Learning from substitutions in a minibinder against an HNH nuclease domain

The target is an HNH nuclease domain-containing protein from unclassified Halorubrum.

Target sequence: MTKYRDKQILEELYVDKQMTMGEIAREFGCSTPTIKRWLDWHGIQTRNQAGNGKRPWHSKELLRKLHVEQGLSVGNLAERFGCDDWTVEYWLRKFEIDGREPPAGLSDSPPTNHYWREDGYEVVCADQFEVRIHRLVAISENGLNFVEDWSQYHVHHKNGVKWDNRPGNLDVVTPEEHGRIHNPKTRERATAT

Starting binder sequence: SRYERMLMRHFRRAIKNILEMFPDDPEFKRELTEELESMSYSELIDVVVRALRGALRRIRRRR

Structure prediction before any mutation:
């Protein structure tokens, strides 16, 4: 009997070792469709047919089995799974596999808060440091490298609604521009704009 | 909520932009960036607020 027709051999290679059909075909010198045919014949579900098989690296048990017990490198796992090496390493760290620790600073975070102040600004706070959300949206849209002194810039709500922090409603303005917006006399149209 | 998911996307991008001010620790930048997509809203608040505080301290020290 040809080995690639044997159910137990196919289960060992495809299910237990997580080899691709192409890898098994190369091992036995046959075509990938031949391997698929025999997997189907034995009722062995292929990973494309089970939605969970698309992200096998979300399984702690599987990662431990392949990485620690079978000795596959991060690169080997990424190739077999069809993902990037950093994705595999991230999940190995998250699951603390092989002595890995989770990313620093996440496990014992201090209390955080999201609230509206009485002056109308929406804010977030961690460890008693408060930040207006519109500033974070502005950094997301514009970067931080244009700001030489954080206190020199203001974020303006175009429609005047302080809780409307959509990016399209926000402008980053200088203190000079900010003064013109809020003071018609300072903004005298004949001189500056 | 849809609003929270929108804020989470902006917080992740803001963190990445702030991390450009930390050129001397590419491993820290890489690891933190790798974690961003799996963080809860509370975790993202903690990270973005701390990142901004650190960046502002760096800006102040240059003066």
């Amino acid at each position: 009997m040809t080995k690639y027709r044997d159910k137990q051999i196919l289960e060992e290679l495809y299910v237990d070792k997580q080899m691709t059909m192409g890898e098994i075909a190369r091992e036995f010198g046959c075509s990938t469709p031949t391997i698929k045919r025999w997997l189907d014949w034995h009722g062995i579900q292929t990973r494309n047919q089970a939605g969970n098989g698309k992200r096998p690296w979300h399984s702690k048990e599987l990662l431990r089995k392949l990485h620690v017990e079978q000795g596959l490198s991060v690169g080997n796992l990424a190739e077999r799974f069809g993902c990037d090496d950093w994705t595999v390493e991230y999940w190995l760290r998250k699951f603390e596999i092989d002595g890995r620790e989770p990313p620093a600073g996440l496990s014992d975070s201090p209390p955080t808060n999201h609230y509206w102040r009485e002056d109308g600004y929406e804010v977030v706070c961690a460890d008693q440091f408060e930040v207006r959300i519109h500033r974070l949206v502005a950094i997301s849209e514009n970067g931080l490298n244009f700001v030489e002194d954080w206190s020199q810039y203001h974020v303006h709500h175009k429609n005047g609604v302080k809780w409307d922090n959509r990016p399209g409603n926000l402008d980053v303005v200088t203190p000079e521009e900010h003064g013109r917006i809020h003071n018609p006399k300072t903004r005298e149209r004949a001189t500056a704009t | 909520s849809r609003y929270e998911r929108m804020l989470m996307r902006h917080f992740r991008r803001a963190i990445k932009n702030i991390l450009e001010m930390f050129p001397d620790d590419p491993e820290f930048k890489r690891e933190l960036t790798e974690e961003l997509e799996s963080m809860s809203y509370s975790e993202l608040i903690d990270v973005v607020v701390r990142a901004l505080r650190g960046a502002l301290r760096r800006i102040r020290r240059r003066r």

The structures and binding effects described here are all computed; however plausible, none has been measured.

Problem: The starting design serves as the first parent sequence. On its third helix, Arg53 forms a salt bridge with target Asp127 and rests against target Phe129. What happens with lysine in place of Arg53?

Solution: Predicted binding is essentially unchanged, and the parent sequence stays. Lysine keeps the salt bridge and the Phe129 contact, and adds a hydrogen bond to the backbone of Asp127. The likely reason is that both side chains are long and positively charged.

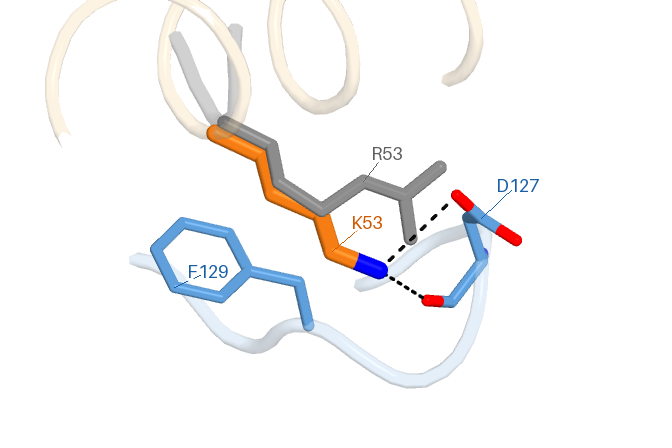
Lysine (orange) in place of the binder's Arg53 (gray), with target Asp127 and Phe129 in blue. Dashes in these pictures mark polar contacts in a single prediction; a bond that most other predictions lack is treated as absent in the text.

Problem: Three substitutions now come together: tyrosine in place of Phe11, alanine in place of Arg50 and glutamate in place of Arg62. Phe11, on helix 1, touches target Val124 and Leu136; Arg50, on helix 3, pairs with target Asp127; Arg62 has no steady target contact. Can the interface absorb all three?

Solution: It appears so, since predicted affinity holds about level, though the parent sequence is kept. Tyr11 retains Leu136 but loses Val124, Ala50 gives up the salt bridge and meets target Trp86, and Glu62 remains without a steady contact. The new contact at Trp86 may offset part of what is lost.

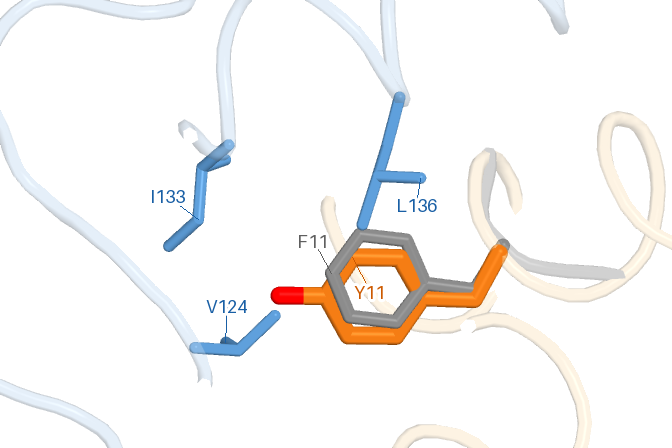
Tyrosine in place of the binder's Phe11, near target Val124, Ile133 and Leu136.

Problem: The next design puts arginine in place of Glu35, alanine in place of Ser42 and leucine in place of Asp46. Glu35 has no steady contact, Ser42 hydrogen-bonds to target Thr112, and Asp46 only grazes target Pro110, Thr112 and Ala126. Does this trade of polar for nonpolar groups on helix 3 matter?

Solution: The predicted effect is neutral, so the parent sequence stands. Ala42 loses the hydrogen bond but meets Pro110, Leu46 makes only slight contact with Ala126 and Asp127, and Arg35 finds no steady partner. The hydrogen bond from Ser42 therefore seems dispensable, at least in this combination.

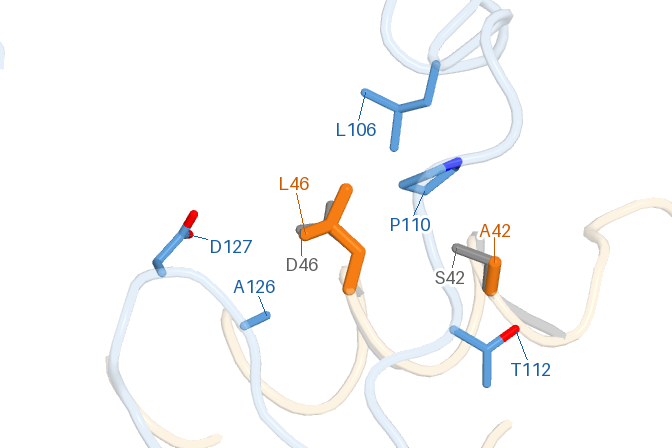
Leucine in place of Asp46 and alanine in place of Ser42 on the binder, with target Leu106, Pro110, Thr112, Ala126 and Asp127.

Problem: His10, on helix 1, lies against target Val137, Ser140 and Pro167 and hydrogen-bonds to Ser140. What does glutamate in place of His10 do, with target Glu141 close by?

Solution: Predicted affinity increases plainly, and this design becomes the parent sequence. Glu10 keeps the old contacts and adds a backbone hydrogen bond to Ser140, despite sitting near the like charge of Glu141. Elsewhere, binder Asp46 gains a salt bridge with target Arg93. The added polar contacts may contribute to the gain.

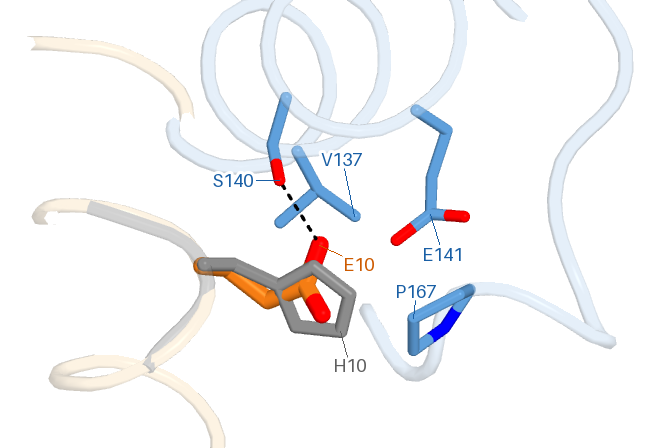
Glutamate in place of the binder's His10, with target Val137, Ser140, Glu141 and Pro167.

Problem: With Glu10 in place, consider glutamine for Arg13, threonine for Asp25 and leucine for Val49. Arg13 pairs with target Glu141 and touches Ser140; Asp25 makes slight contact with target Trp57; Val49 sits among target Ala126, Phe129 and Val131. Are these modest changes tolerated together?

Solution: The modelled interface deteriorates severely, and the parent sequence is retained. The model gives no dependable placement for this binder, so its new contacts cannot be read. Nor can the loss be assigned to any one of the three substitutions.

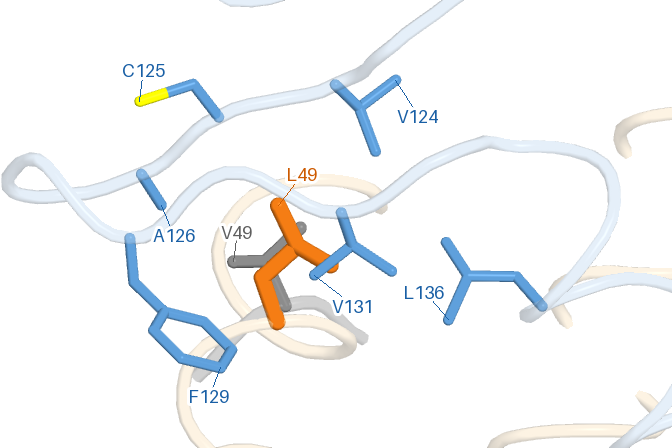
Leucine in place of the binder's Val49, with target Val124, Cys125, Ala126, Phe129, Val131 and Leu136.

Problem: Asp24, in the loop after helix 1, lies near target Asp84, a like charge. Would serine in place of Asp24 ease that clash?

Solution: Predicted binding is about the same, and the parent sequence does not change. Ser24 makes no steady target contact. Removing the unfavorable charge brings no visible benefit, perhaps because serine offers nothing in return.

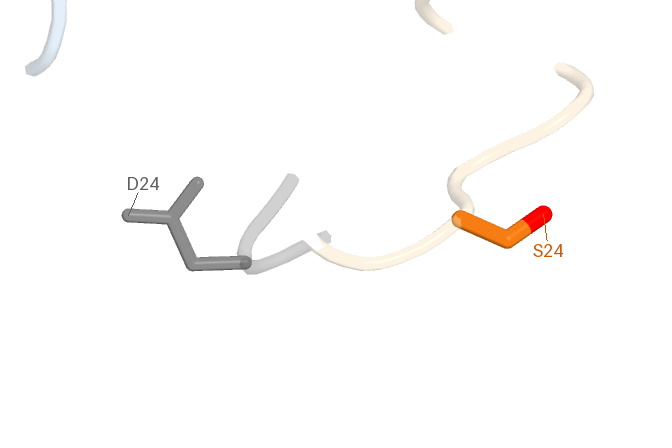
Serine in place of the binder's Asp24, with no target residue close enough to be drawn.

Problem: Now take glutamine in place of Glu20, leucine in place of Ala51 and asparagine in place of Gly54. Glu20 and Gly54 have no steady target contact, while Ala51, on helix 3, touches target Trp86. What might the larger side chains at 51 and 54 change?

Solution: This design is expected to enhance affinity clearly, and it becomes the parent sequence with all three substitutions. Leu51 and Asn54 both contact Trp86, and Gln20 lightly meets target Leu144. Fuller coverage of the broad aromatic Trp86 may help, though binder Leu19 and Leu32 lose their own contacts with it. The three substitutions are not separated.

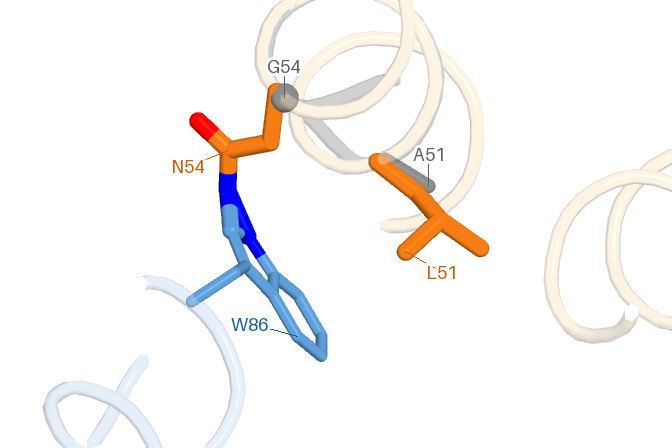
Leucine in place of Ala51 and asparagine in place of Gly54 on the binder, with target Trp86.

Problem: Next come tryptophan in place of Leu7, isoleucine in place of Met21 and histidine in place of Arg53. Leu7 touches target Ile133, Met21 touches Leu144, and Arg53 now hydrogen-bonds to the backbone of Asp127 while resting on Phe129. Is more aromatic surface useful here?

Solution: Predicted affinity drops by a large margin, leaving the parent sequence in place. Trp7 does reach Ile133, Val137 and Asn165, and Ile21 keeps Leu144, but His53 retains only Phe129. Binder Tyr3 also loses hydrogen bonds to Trp163 and Asn165. Tryptophan's bulk may disturb its surroundings, but the grouping leaves the cause open.

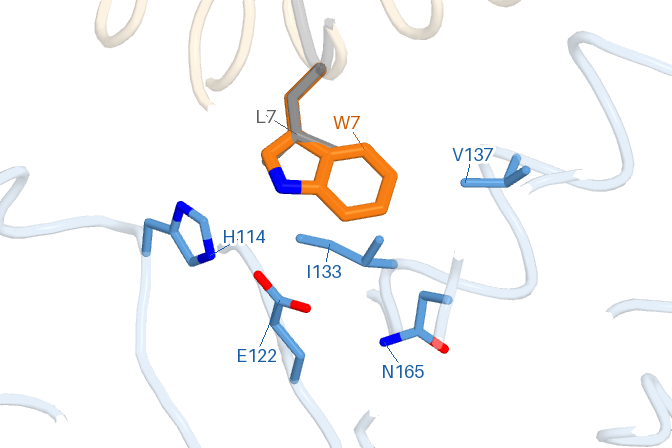
Tryptophan in place of the binder's Leu7, with target His114, Glu122, Ile133, Val137 and Asn165.

Problem: Tyr41, on helix 3, both hydrogen-bonds to and rests against target His114. How does leucine in place of Tyr41 fare?

Solution: Predicted binding is reduced, and the parent sequence remains. Leu41 has no steady target contact. The probable reason is that leucine can neither hydrogen-bond through its side chain nor offer an aromatic ring to His114.

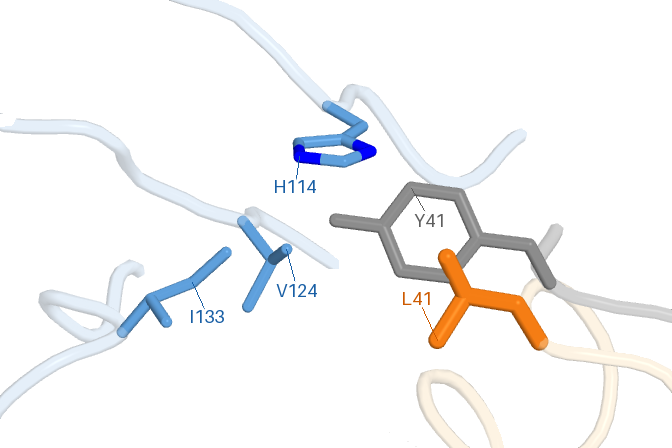
Leucine in place of the binder's Tyr41, with target His114, Val124 and Ile133.

Problem: Near the binder's end, Arg63 forms a salt bridge with target Asp149 and hydrogen-bonds to the backbone of Glu148. What follows from phenylalanine in place of Arg63?

Solution: The predicted effect is negative, so the parent sequence is kept. Phe63 makes no steady target contact, and a few loop contacts elsewhere also disappear. An uncharged ring cannot replace arginine's pairing with an acidic residue, which is a likely part of the loss.

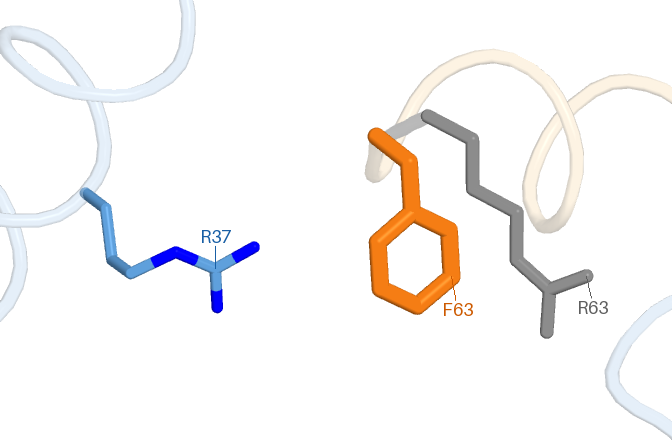
Phenylalanine in place of the binder's Arg63, near target Arg37.

Problem: Glutamine in place of Glu10 keeps nearly the same size but removes the charge. Glu10 touches Val137, Ser140 and Pro167, hydrogen-bonds to Ser140 and sits near Glu141. Does losing the like charge help?

Solution: No; the design is expected to reduce affinity, and the parent sequence holds. Gln10 keeps those contacts and even adds a hydrogen bond to Glu141. The local contacts do not explain the result, although the distant salt bridge from Arg63 to Asp149 is lost in this model.

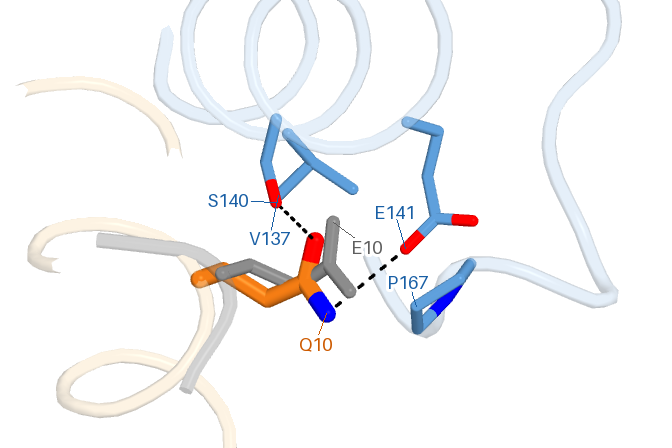
Glutamine in place of the binder's Glu10, with target Val137, Ser140, Glu141 and Pro167.

Problem: What if asparagine stands in place of Arg53, which hydrogen-bonds to the backbone of Asp127 and touches Phe129?

Solution: Predicted affinity is virtually unchanged, with no new parent sequence. Asn53 keeps Phe129 but not the hydrogen bond. Binder Asn54 gains one to target Asp84, which may compensate in part.

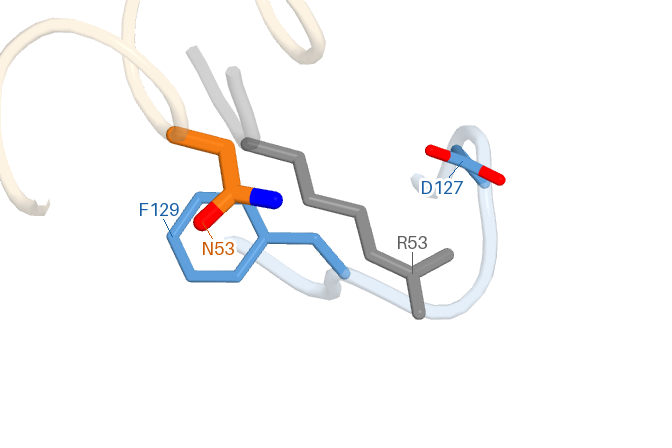
Asparagine in place of the binder's Arg53, with target Asp127 and Phe129.

Problem: Arg13 pairs with target Glu141 and touches Ser140. Can tyrosine in place of Arg13 manage without the charge?

Solution: Apparently, because predicted binding stays level; the parent sequence also stays. Tyr13 still covers Ser140 but loses the salt bridge. Its ring contact may make up for some of the missing charge.

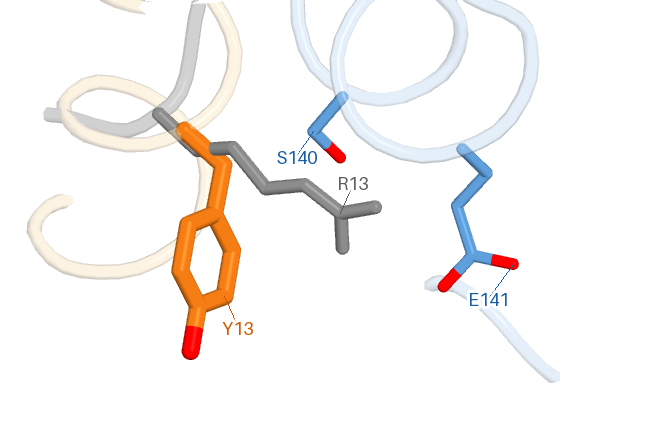
Tyrosine in place of the binder's Arg13, with target Ser140 and Glu141.

Problem: A further design has isoleucine in place of Arg13, leucine in place of Ala14 and lysine in place of Arg62. Ala14 touches target Ile139 and Ser140, and Arg62 now pairs with Glu148. Is a greasier helix 1 an advantage?

Solution: The modelled interface worsens greatly, and the parent sequence is untouched. Leu14 adds Leu136, but Ile13 only brushes Ser140 and Lys62 has no steady contact. Binder Asn17 also loses its hydrogen bond to the backbone of Ile139. Two lost salt bridges may contribute, but no single substitution can be blamed.

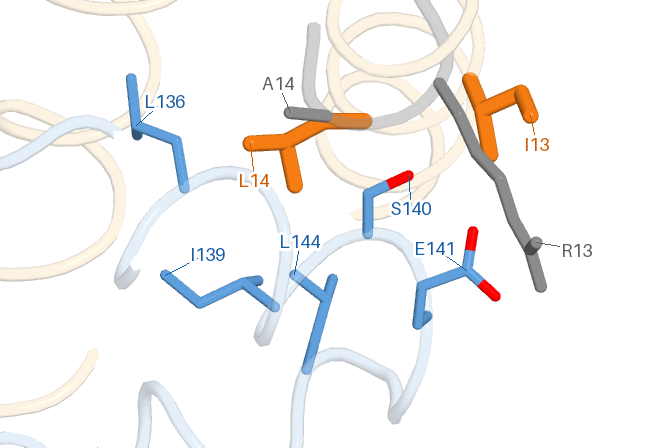
Leucine in place of Ala14 and isoleucine in place of Arg13 on the binder, with target Leu136, Ile139, Ser140, Glu141 and Leu144.

Problem: Arg50 pairs with target Asp127 yet lies near the like charge of target Arg93. Where does tyrosine in place of Arg50 leave the balance?

Solution: Roughly where it was: predicted affinity is unchanged and the parent sequence is retained. Tyr50 has no steady target contact. Losing the attraction and the repulsion together may explain why little changes.

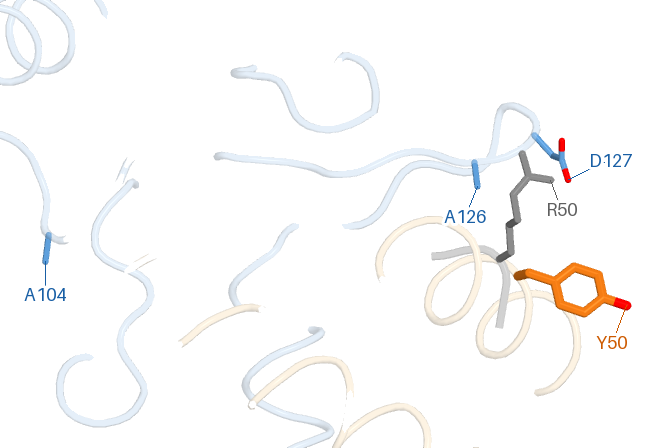
Tyrosine in place of the binder's Arg50, with target Ala104, Ala126 and Asp127.

The best design overall is thus the last parent sequence, carrying glutamate in place of His10, glutamine in place of Glu20, leucine in place of Ala51 and asparagine in place of Gly54. Its predicted affinity is far above that of the starting design.

Final binder sequence: SRYERMLMREFRRAIKNILQMFPDDPEFKRELTEELESMSYSELIDVVVRLLRNALRRIRRRR

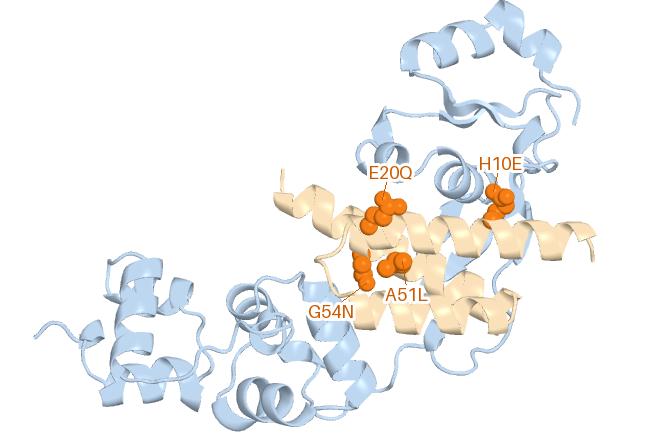
The whole final complex, target pale blue and binder pale orange, with the side chains that differ from the start as orange spheres.

What does this target want from a binder? The predictions favor glutamate at position 10, beside Ser140, over both histidine and glutamine. They favor tyrosine at 41, able to hydrogen-bond to His114, and arginine at 63, facing Asp149. Near Trp86, leucine at 51 and asparagine at 54 look favorable, though they were tested only together and with glutamine at 20.

Other positions are more forgiving. Arg53 tolerates lysine or asparagine, Arg50 tolerates tyrosine, and Arg13 tolerates tyrosine, so no single one of these charges appears essential. What to avoid is replacing Tyr41 with a plain nonpolar side chain or Arg63 with an uncharged ring. Caution also suits grouped changes around Leu7, Arg13, Ala14 and Val49: the combinations tried there are predicted to be costly, but which substitution is responsible remains unresolved.